# Changing a minibinder against a RapZ C-terminal domain-containing protein

The target, a RapZ C-terminal domain-containing protein from Hyphomicrobiales: MIRLVSFGRKHPQPERRPDRIVDCRSLPNPHREPRLRPLTGLDSAVQTYVARSRGFTRIAEHVVATVTDGDEVAFACYGGRHRSVAVAELVADRLRGKGFDVAVEHLDLGC

The starting binder, 81 residues long: DLLRRFARAKDPRERRRYFHEIMQQILINPEGSEARLRRLLRLAEKVFSRAFFRIIYRFFRRQGLDALAEVVREAIREMEQ

The predicted pose of the binder on its target:
Amino acid sequence: MIRLVSFGRKHPQPERRPDRIVDCRSLPNPHREPRLRPLTGLDSAVQTYVARSRGFTRIAEHVVATVTDGDEVAFACYGGRHRSVAVAELVADRLRGKGFDVAVEHLDLGC
Amino acid sequence: DLLRRFARAKDPRERRRYFHEIMQQILINPEGSEARLRRLLRLAEKVFSRAFFRIIYRFFRRQGLDALAEVVREAIREMEQ
Repeated sequence: MIRLVSFGRKHPQPERRPDRIVDCRSLPNPHREPRLRPLTGLDSAVQTYVARSRGFTRIAEHVVATVTDGDEVAFACYGGRHRSVAVAELVADRLRGKGFDVAVEHLDLGC
Repeated sequence: DLLRRFARAKDPRERRRYFHEIMQQILINPEGSEARLRRLLRLAEKVFSRAFFRIIYRFFRRQGLDALAEVVREAIREMEQ
């Protein structure tokens, strides 16, 4: 099983130490779009917005190419509601499409 | 400096975390990163297998990052010496 975890840097850091932290703060920020602002990274509109960038494709494909079974990969942005959630969900979909068993946890989504 | 932190890290899991953090910085802004990637790979040969370097090579090729792929290929050749 691969574990994917999302969180926000403005919140207390999780006590667990992941095998890798993916910084999502360089990706397009959905907060700049008024229509996306009330949504979360679970919404397809936010996922589409984040996935348009070349930076997303490179980051996501690097994780997919290099992760091993049993790894925990964390995804972090500032707020933990949009970018890190969206990237974690999109990476999970890609890994599941390759036959991996994937668990996803969003630590700061419910704020 | 992340490269300095990578070079000094003793814990294998911490070393892998630094590697991926530096790699992510390169992927965000790959233009002109050949020298930084070369230094990273020199340190990483003590951490990762040659087979892992081949995965990275193929990844850079798939992304159209041929200059960076060539840096990885050179590193693999040096490991085979």

The site includes a target strand from Arg20 to Asp23, its flanking loops, and a helix from Thr57 to Thr66. The binder meets it mainly with its second and fourth helices. Every structure and binding outcome here comes from computation, and none has been measured. Each mutant is made from, and compared with, the incumbent, the best design so far.

## Histidine in place of Ile28

Binder Ile28, in the second helix, rests against target Ser26. Can histidine do the same job?

The predicted loss is large, and the mutant cannot be placed reliably on the target. This spot may need a compact, nonpolar side chain.

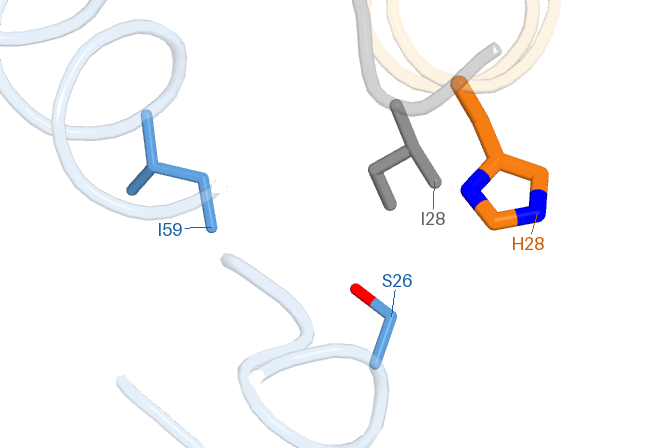
Histidine in place of Ile28 near target Ser26 and Ile59, with the old side chain gray, the new one orange and target residues blue. Only one of the repeated predictions is pictured each time, with dashes for its possible hydrogen bonds; the description keeps to bonds found in a majority of the models.

## Glutamine in place of Arg62, glutamate in place of Gln63

In the binder's fourth helix, Arg62 grazes target Ala65 and Gln63 leans on target Arg58. What follows from removing a positive charge and adding a negative one?

The modelled interaction gets weaker. Gln62 finds no lasting partner, while Glu63 forms salt bridges with target Arg54 and Arg58. Exposed charge pairs may repay little of the cost of shedding water, though either change could be responsible.

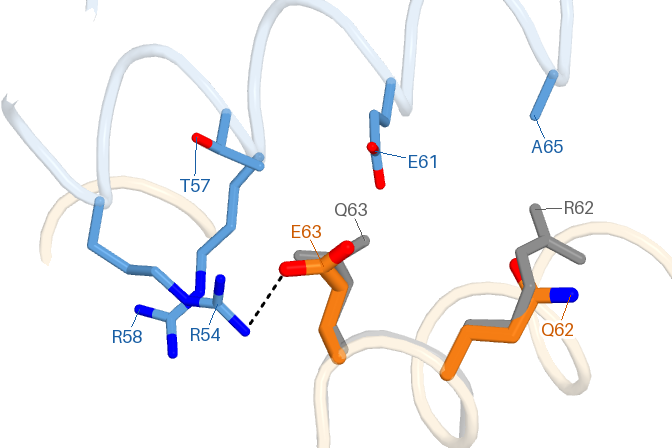
Glutamine in place of Arg62 and glutamate in place of Gln63, with target Arg54, Arg58 and Ala65.

## Arginine in place of Ile55, valine in place of Leu65

Binder Ile55, in the fourth helix, touches target Ala65, and Leu65, in a binder loop, touches target Arg58. How does this pair fare?

It brings a predicted loss. Arg55 hydrogen-bonds to the backbone of target Ala65, and the shorter Val65 hardly reaches target Arg58. Reduced nonpolar packing is a plausible cause.

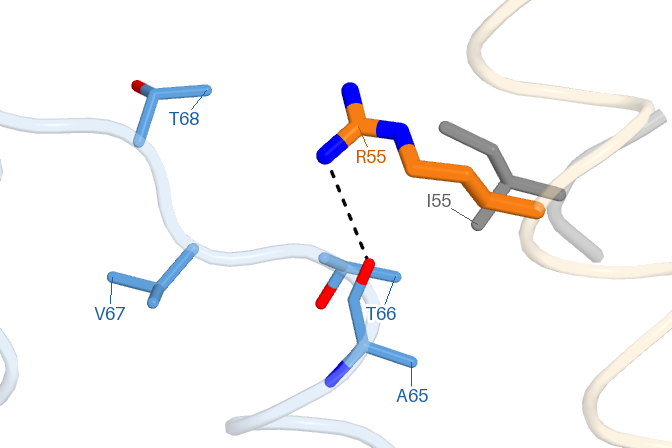
Arginine in place of Ile55, with target Ala65 and Thr66.

## Phenylalanine in place of Arg17

Binder Arg17, in the second helix, hydrogen-bonds to the backbone of target Pro18 and lies near the target's own Arg17. Is a ring worth that bond?

Yes, the modelled interaction gets stronger. Phe17 lies against target Arg20 and Ile21, probably helping both by covering nonpolar surface and by removing repulsion between positive charges. This mutant becomes the incumbent.

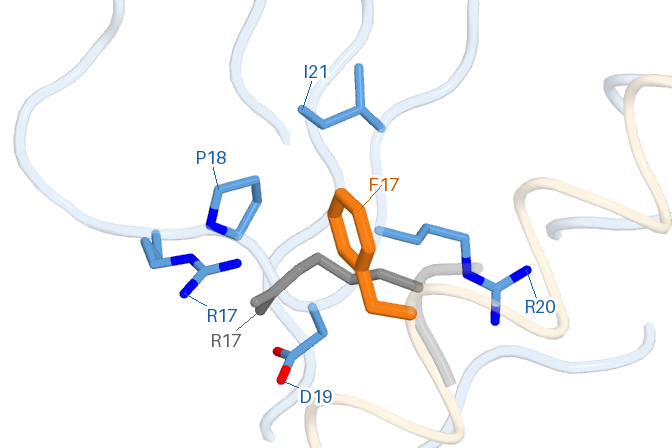
Phenylalanine in place of Arg17, with target Arg17, Pro18, Arg20 and Ile21.

## Threonine in place of Phe52

Binder Phe52, in the fourth helix, covers target Thr66. Will a small polar residue serve?

No, the result is a large predicted loss. Thr52 keeps no stable contact, and binder Ile55 comes off target Ala65. The ring apparently supports this whole nonpolar patch.

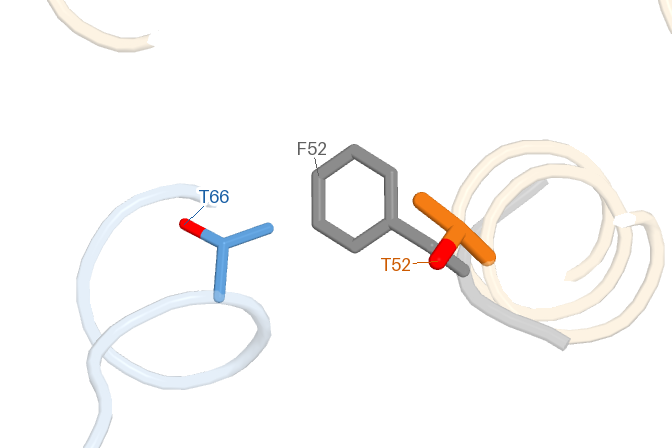
Threonine in place of Phe52, with target Thr66.

## Tyrosine in place of Phe17, asparagine in place of Gln24

Binder Phe17 sits on target Arg20 and Ile21. Gln24, along the same helix, touches target Val22 and Asp23 and hydrogen-bonds to the latter's backbone. How much do these modest changes matter?

The modelled interaction gets much weaker. Tyr17 keeps the ring's contacts, but Asn24 only skims the target and lacks the backbone bond. Its shorter reach is the likelier culprit, although the changes are not separated.

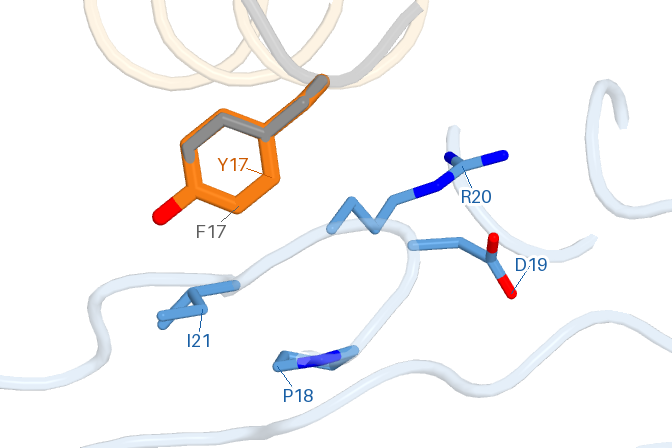
Tyrosine in place of Phe17, with target Arg20 and Ile21.

## Phenylalanine in place of Leu65

Binder Leu65 lies along target Arg58. What does an aromatic ring offer here?

The outcome is a predicted loss. Phe65 still meets target Arg58, but binder His20 loses its hydrogen bond to target His62, and binder Ile28 leaves target Ser26. The ring may shift how the binder sits.

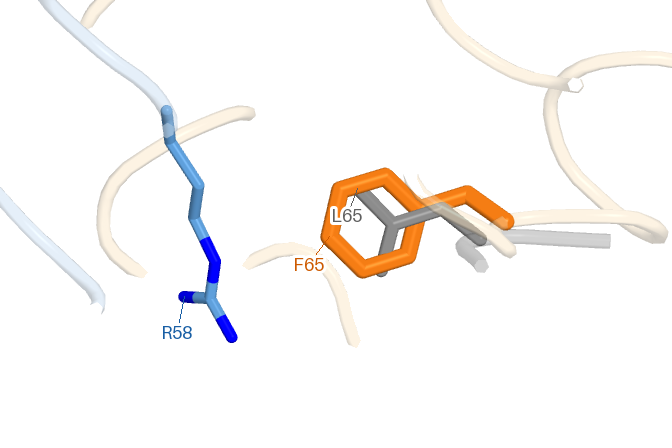
Phenylalanine in place of Leu65, with target Arg58.

## Tryptophan in place of Phe17, histidine in place of Leu65

Binder Phe17 touches target Arg20 and Ile21, and binder Leu65 touches target Arg58. How do different rings suit these spots?

Together they weaken the modelled interaction. Trp17 spreads onto target Pro18 and Asp19, but His65 scarcely meets target Arg58, and binder His20 loses its hydrogen bonds. Those losses may outweigh the wider coverage.

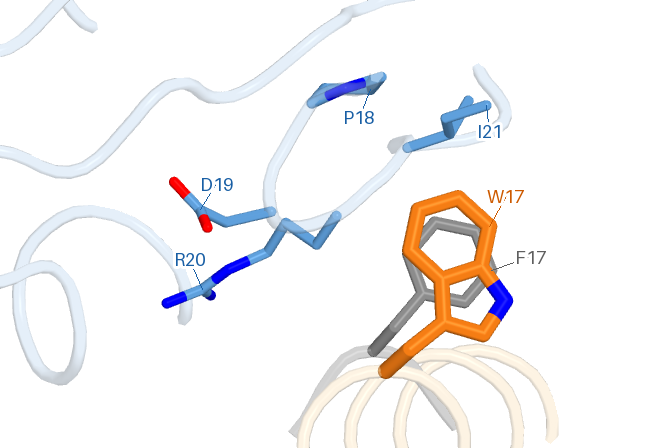
Tryptophan in place of Phe17, with target Pro18, Asp19, Arg20 and Ile21.

## Tryptophan in place of Gln63

Binder Gln63 touches only target Arg58. What happens with a much larger side chain?

A predicted loss follows. Trp63 reaches target Arg54, Thr57, Arg58 and Glu61, yet binder His20 loses its hydrogen bonds and Ile28 its contact. Bulk at this edge seems to unsettle the second helix.

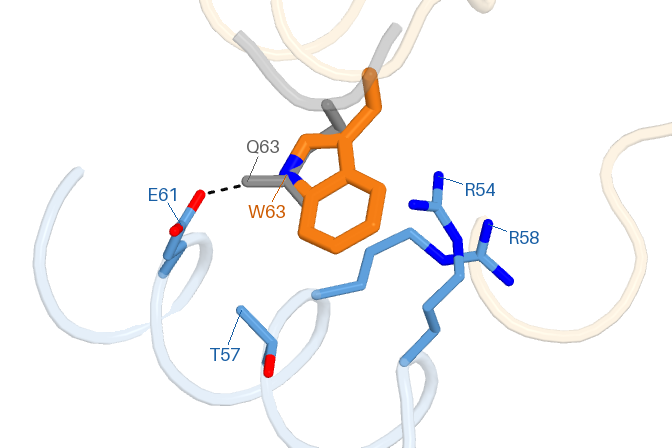
Tryptophan in place of Gln63, with target Arg54, Thr57, Arg58 and Glu61.

## Phenylalanine in place of Arg13, glutamine in place of Met23

In the binder's second helix, Arg13 pairs with target Asp19 and hydrogen-bonds to the backbone of target Arg17, while Met23 rests on target His62. Can the two trade polar and nonpolar character?

The predicted loss is severe, leaving no dependable binding position. Losing the polar bonds at binder position 13, the nonpolar cover at 23, or both could explain it.

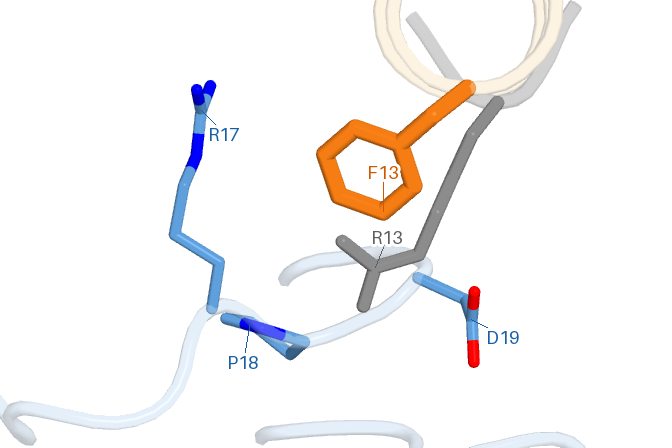
Phenylalanine in place of Arg13, laid onto the incumbent's pose, with target Arg17, Pro18 and Asp19.

## Tyrosine in place of His20

Binder His20, in the second helix, hydrogen-bonds to target Arg20 and His62 and touches target Thr66. How does tyrosine compare?

It gives a predicted gain and becomes the incumbent. Tyr20 nestles against those same residues without the hydrogen bonds, and binder Arg16 gains salt bridges with target Asp19 and Asp71. The larger ring probably fills the space between strand and helix better.

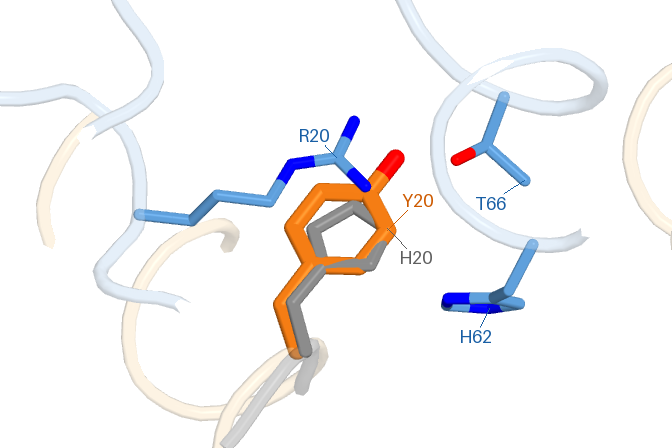
Tyrosine in place of His20, with target Arg20, His62 and Thr66.

## Phenylalanine in place of Ile55

Binder Ile55 sits against target Ala65. Is another hydrophobic residue interchangeable with it?

Here the modelled interaction gets far weaker. Phe55 moves to target Thr66, and binder Arg16 loses its salt bridges. Shape seems to matter as well as hydrophobicity.

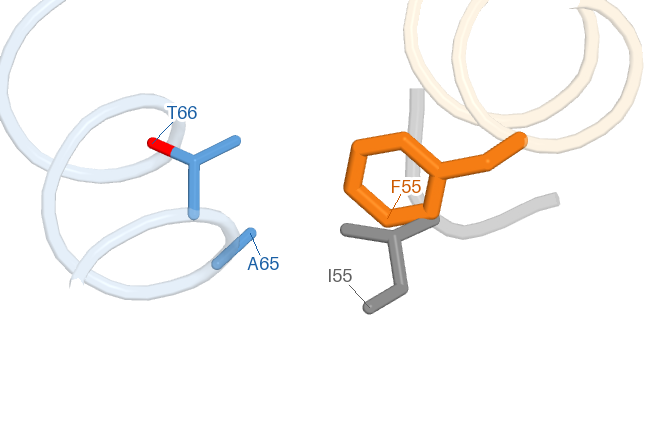
Phenylalanine in place of Ile55, with target Ala65 and Thr66.

## Tyrosine in place of Arg13, lysine in place of Arg62

Binder Arg13 bonds to target Asp19 and the backbone of target Arg17, while binder Arg62 brushes target Glu61 and Ala65. What does replacing both arginines do?

Predicted binding is essentially unchanged, so the incumbent stays. Tyr13 lies on target Arg17 and Pro18, hydrogen-bonding to the proline's backbone, and Lys62 remains peripheral. The new contacts may offset the salt bridges lost at binder positions 13 and 16.

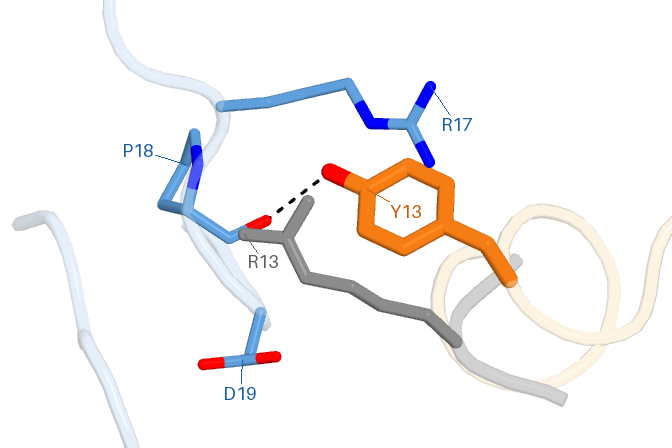
Tyrosine in place of Arg13, with target Arg17, Pro18 and Asp19.

## Aspartate in place of Glu21

Binder Glu21, in the second helix, just reaches target Ile21. Does a shorter acid make a difference?

The modelled interaction holds about level, and the incumbent stays. Asp21 has no consistent partner, and binder Gln24 loses a backbone bond to target Ile21. Neither acid appears to contribute much.

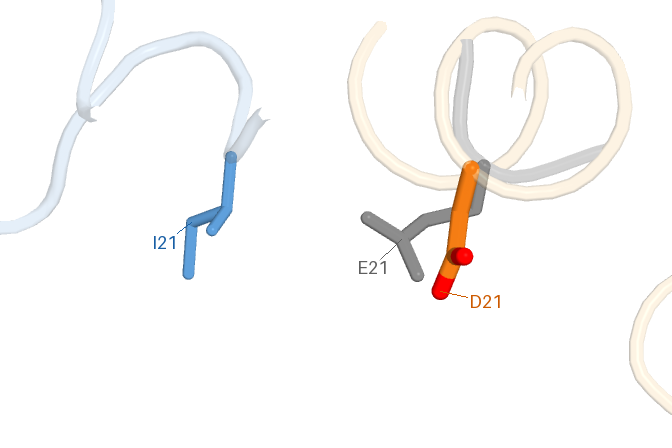
Aspartate in place of Glu21, with target Ile21.

## Tyrosine in place of Phe17, leucine in place of Phe52

Binder Phe17 covers target Arg20 and Ile21, and binder Phe52 covers target Thr66. Can close relatives stand in?

The mutant shows a predicted loss. Tyr17 again keeps the contacts, whereas Leu52 hardly reaches target Thr66. That echoes threonine at binder position 52, though a cost from tyrosine remains possible.

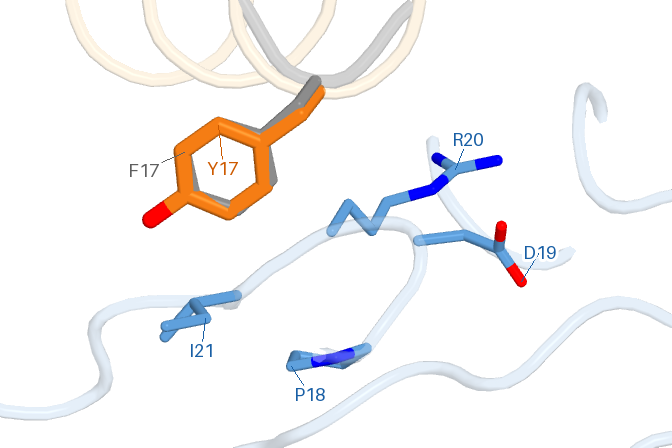
Tyrosine in place of Phe17, with target Arg20 and Ile21 along the strand.

## Glutamine in place of Glu21, histidine in place of Gln24

Binder Glu21 grazes target Ile21. Binder Gln24 touches target Val22 and Asp23 and hydrogen-bonds to the backbone at Ile21 and Asp23. How does the strand receive this pair?

The modelled interaction gets stronger, making this the incumbent. Gln21 now touches target Ile21 and bonds to its backbone. His24 keeps the Asp23 bond and also reaches target Ile59. The pair probably satisfies the strand's edge while adding packing, but neither change can be credited alone.

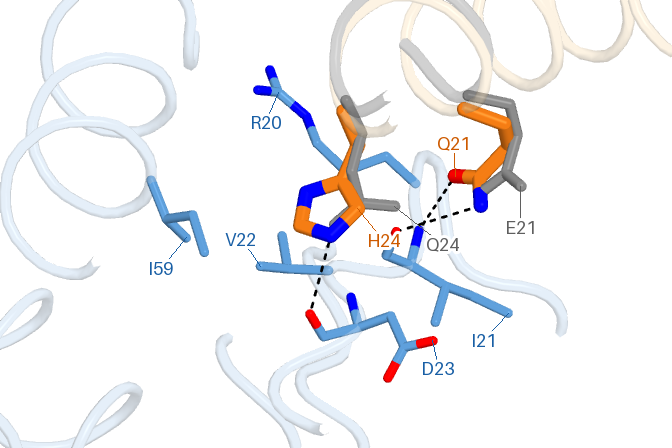
Glutamine in place of Glu21 and histidine in place of Gln24, with target Ile21, Val22, Asp23 and Ile59.

## Glutamate in place of Leu27

Binder Leu27, in the second helix, rests on target His62. Would an acid suit that histidine?

The predicted loss is large. Glu27 does hydrogen-bond to target His62, but that probably cannot pay for putting a charge where leucine packed.

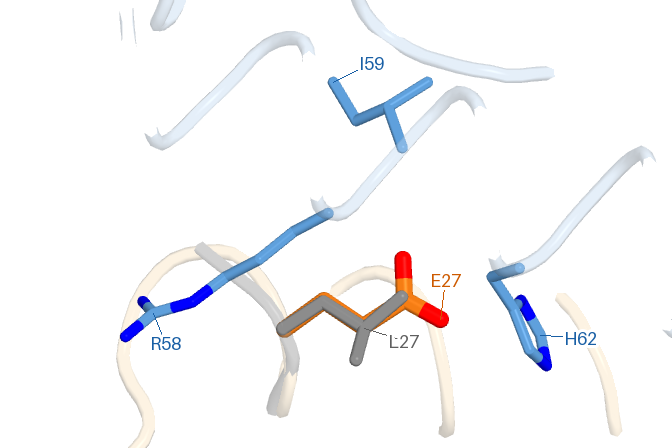
Glutamate in place of Leu27, with target Arg58, Ile59 and His62.

## What this target wants

The best design overall carries Phe17, Tyr20, Gln21 and His24, with a large predicted gain over the start and a confidently modelled interface.

Its sequence: DLLRRFARAKDPRERRFYFYQIMHQILINPEGSEARLRRLLRLAEKVFSRAFFRIIYRFFRRQGLDALAEVVREAIREMEQ

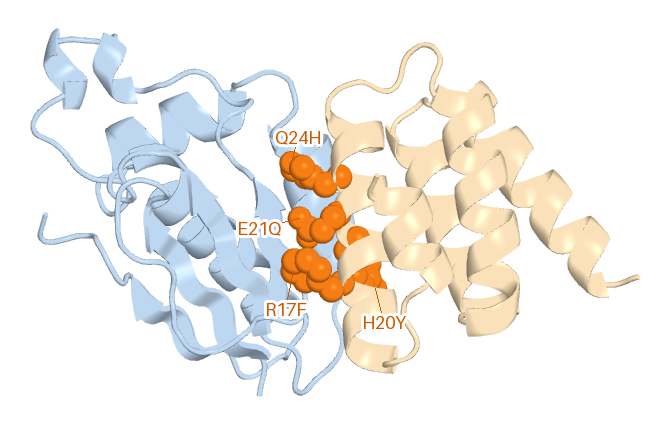
The final complex, with the target pale blue, the binder pale orange and the changed side chains as orange spheres.

Along the target strand, the predictions favor aromatic rings at binder positions 17 and 20, phenylalanine and tyrosine respectively, and polar side chains long enough to reach the backbone at 21 and 24. Binder Arg13 and Arg16 pair with nearby target aspartates, although tyrosine at 13 is tolerated alongside Lys62.

Over the target helix and Ser26, they favor well-fitted nonpolar residues: binder Met23, Leu27, Ile28, Phe52, Ile55 and Leu65, together with Phe59, which was never varied. They disfavor charge at binder position 27, histidine at 28, smaller side chains at 52, and extra bulk at 55, 63 or 65. A new local contact is no assurance of a predicted gain, especially when the rest of the interface shifts to accommodate it.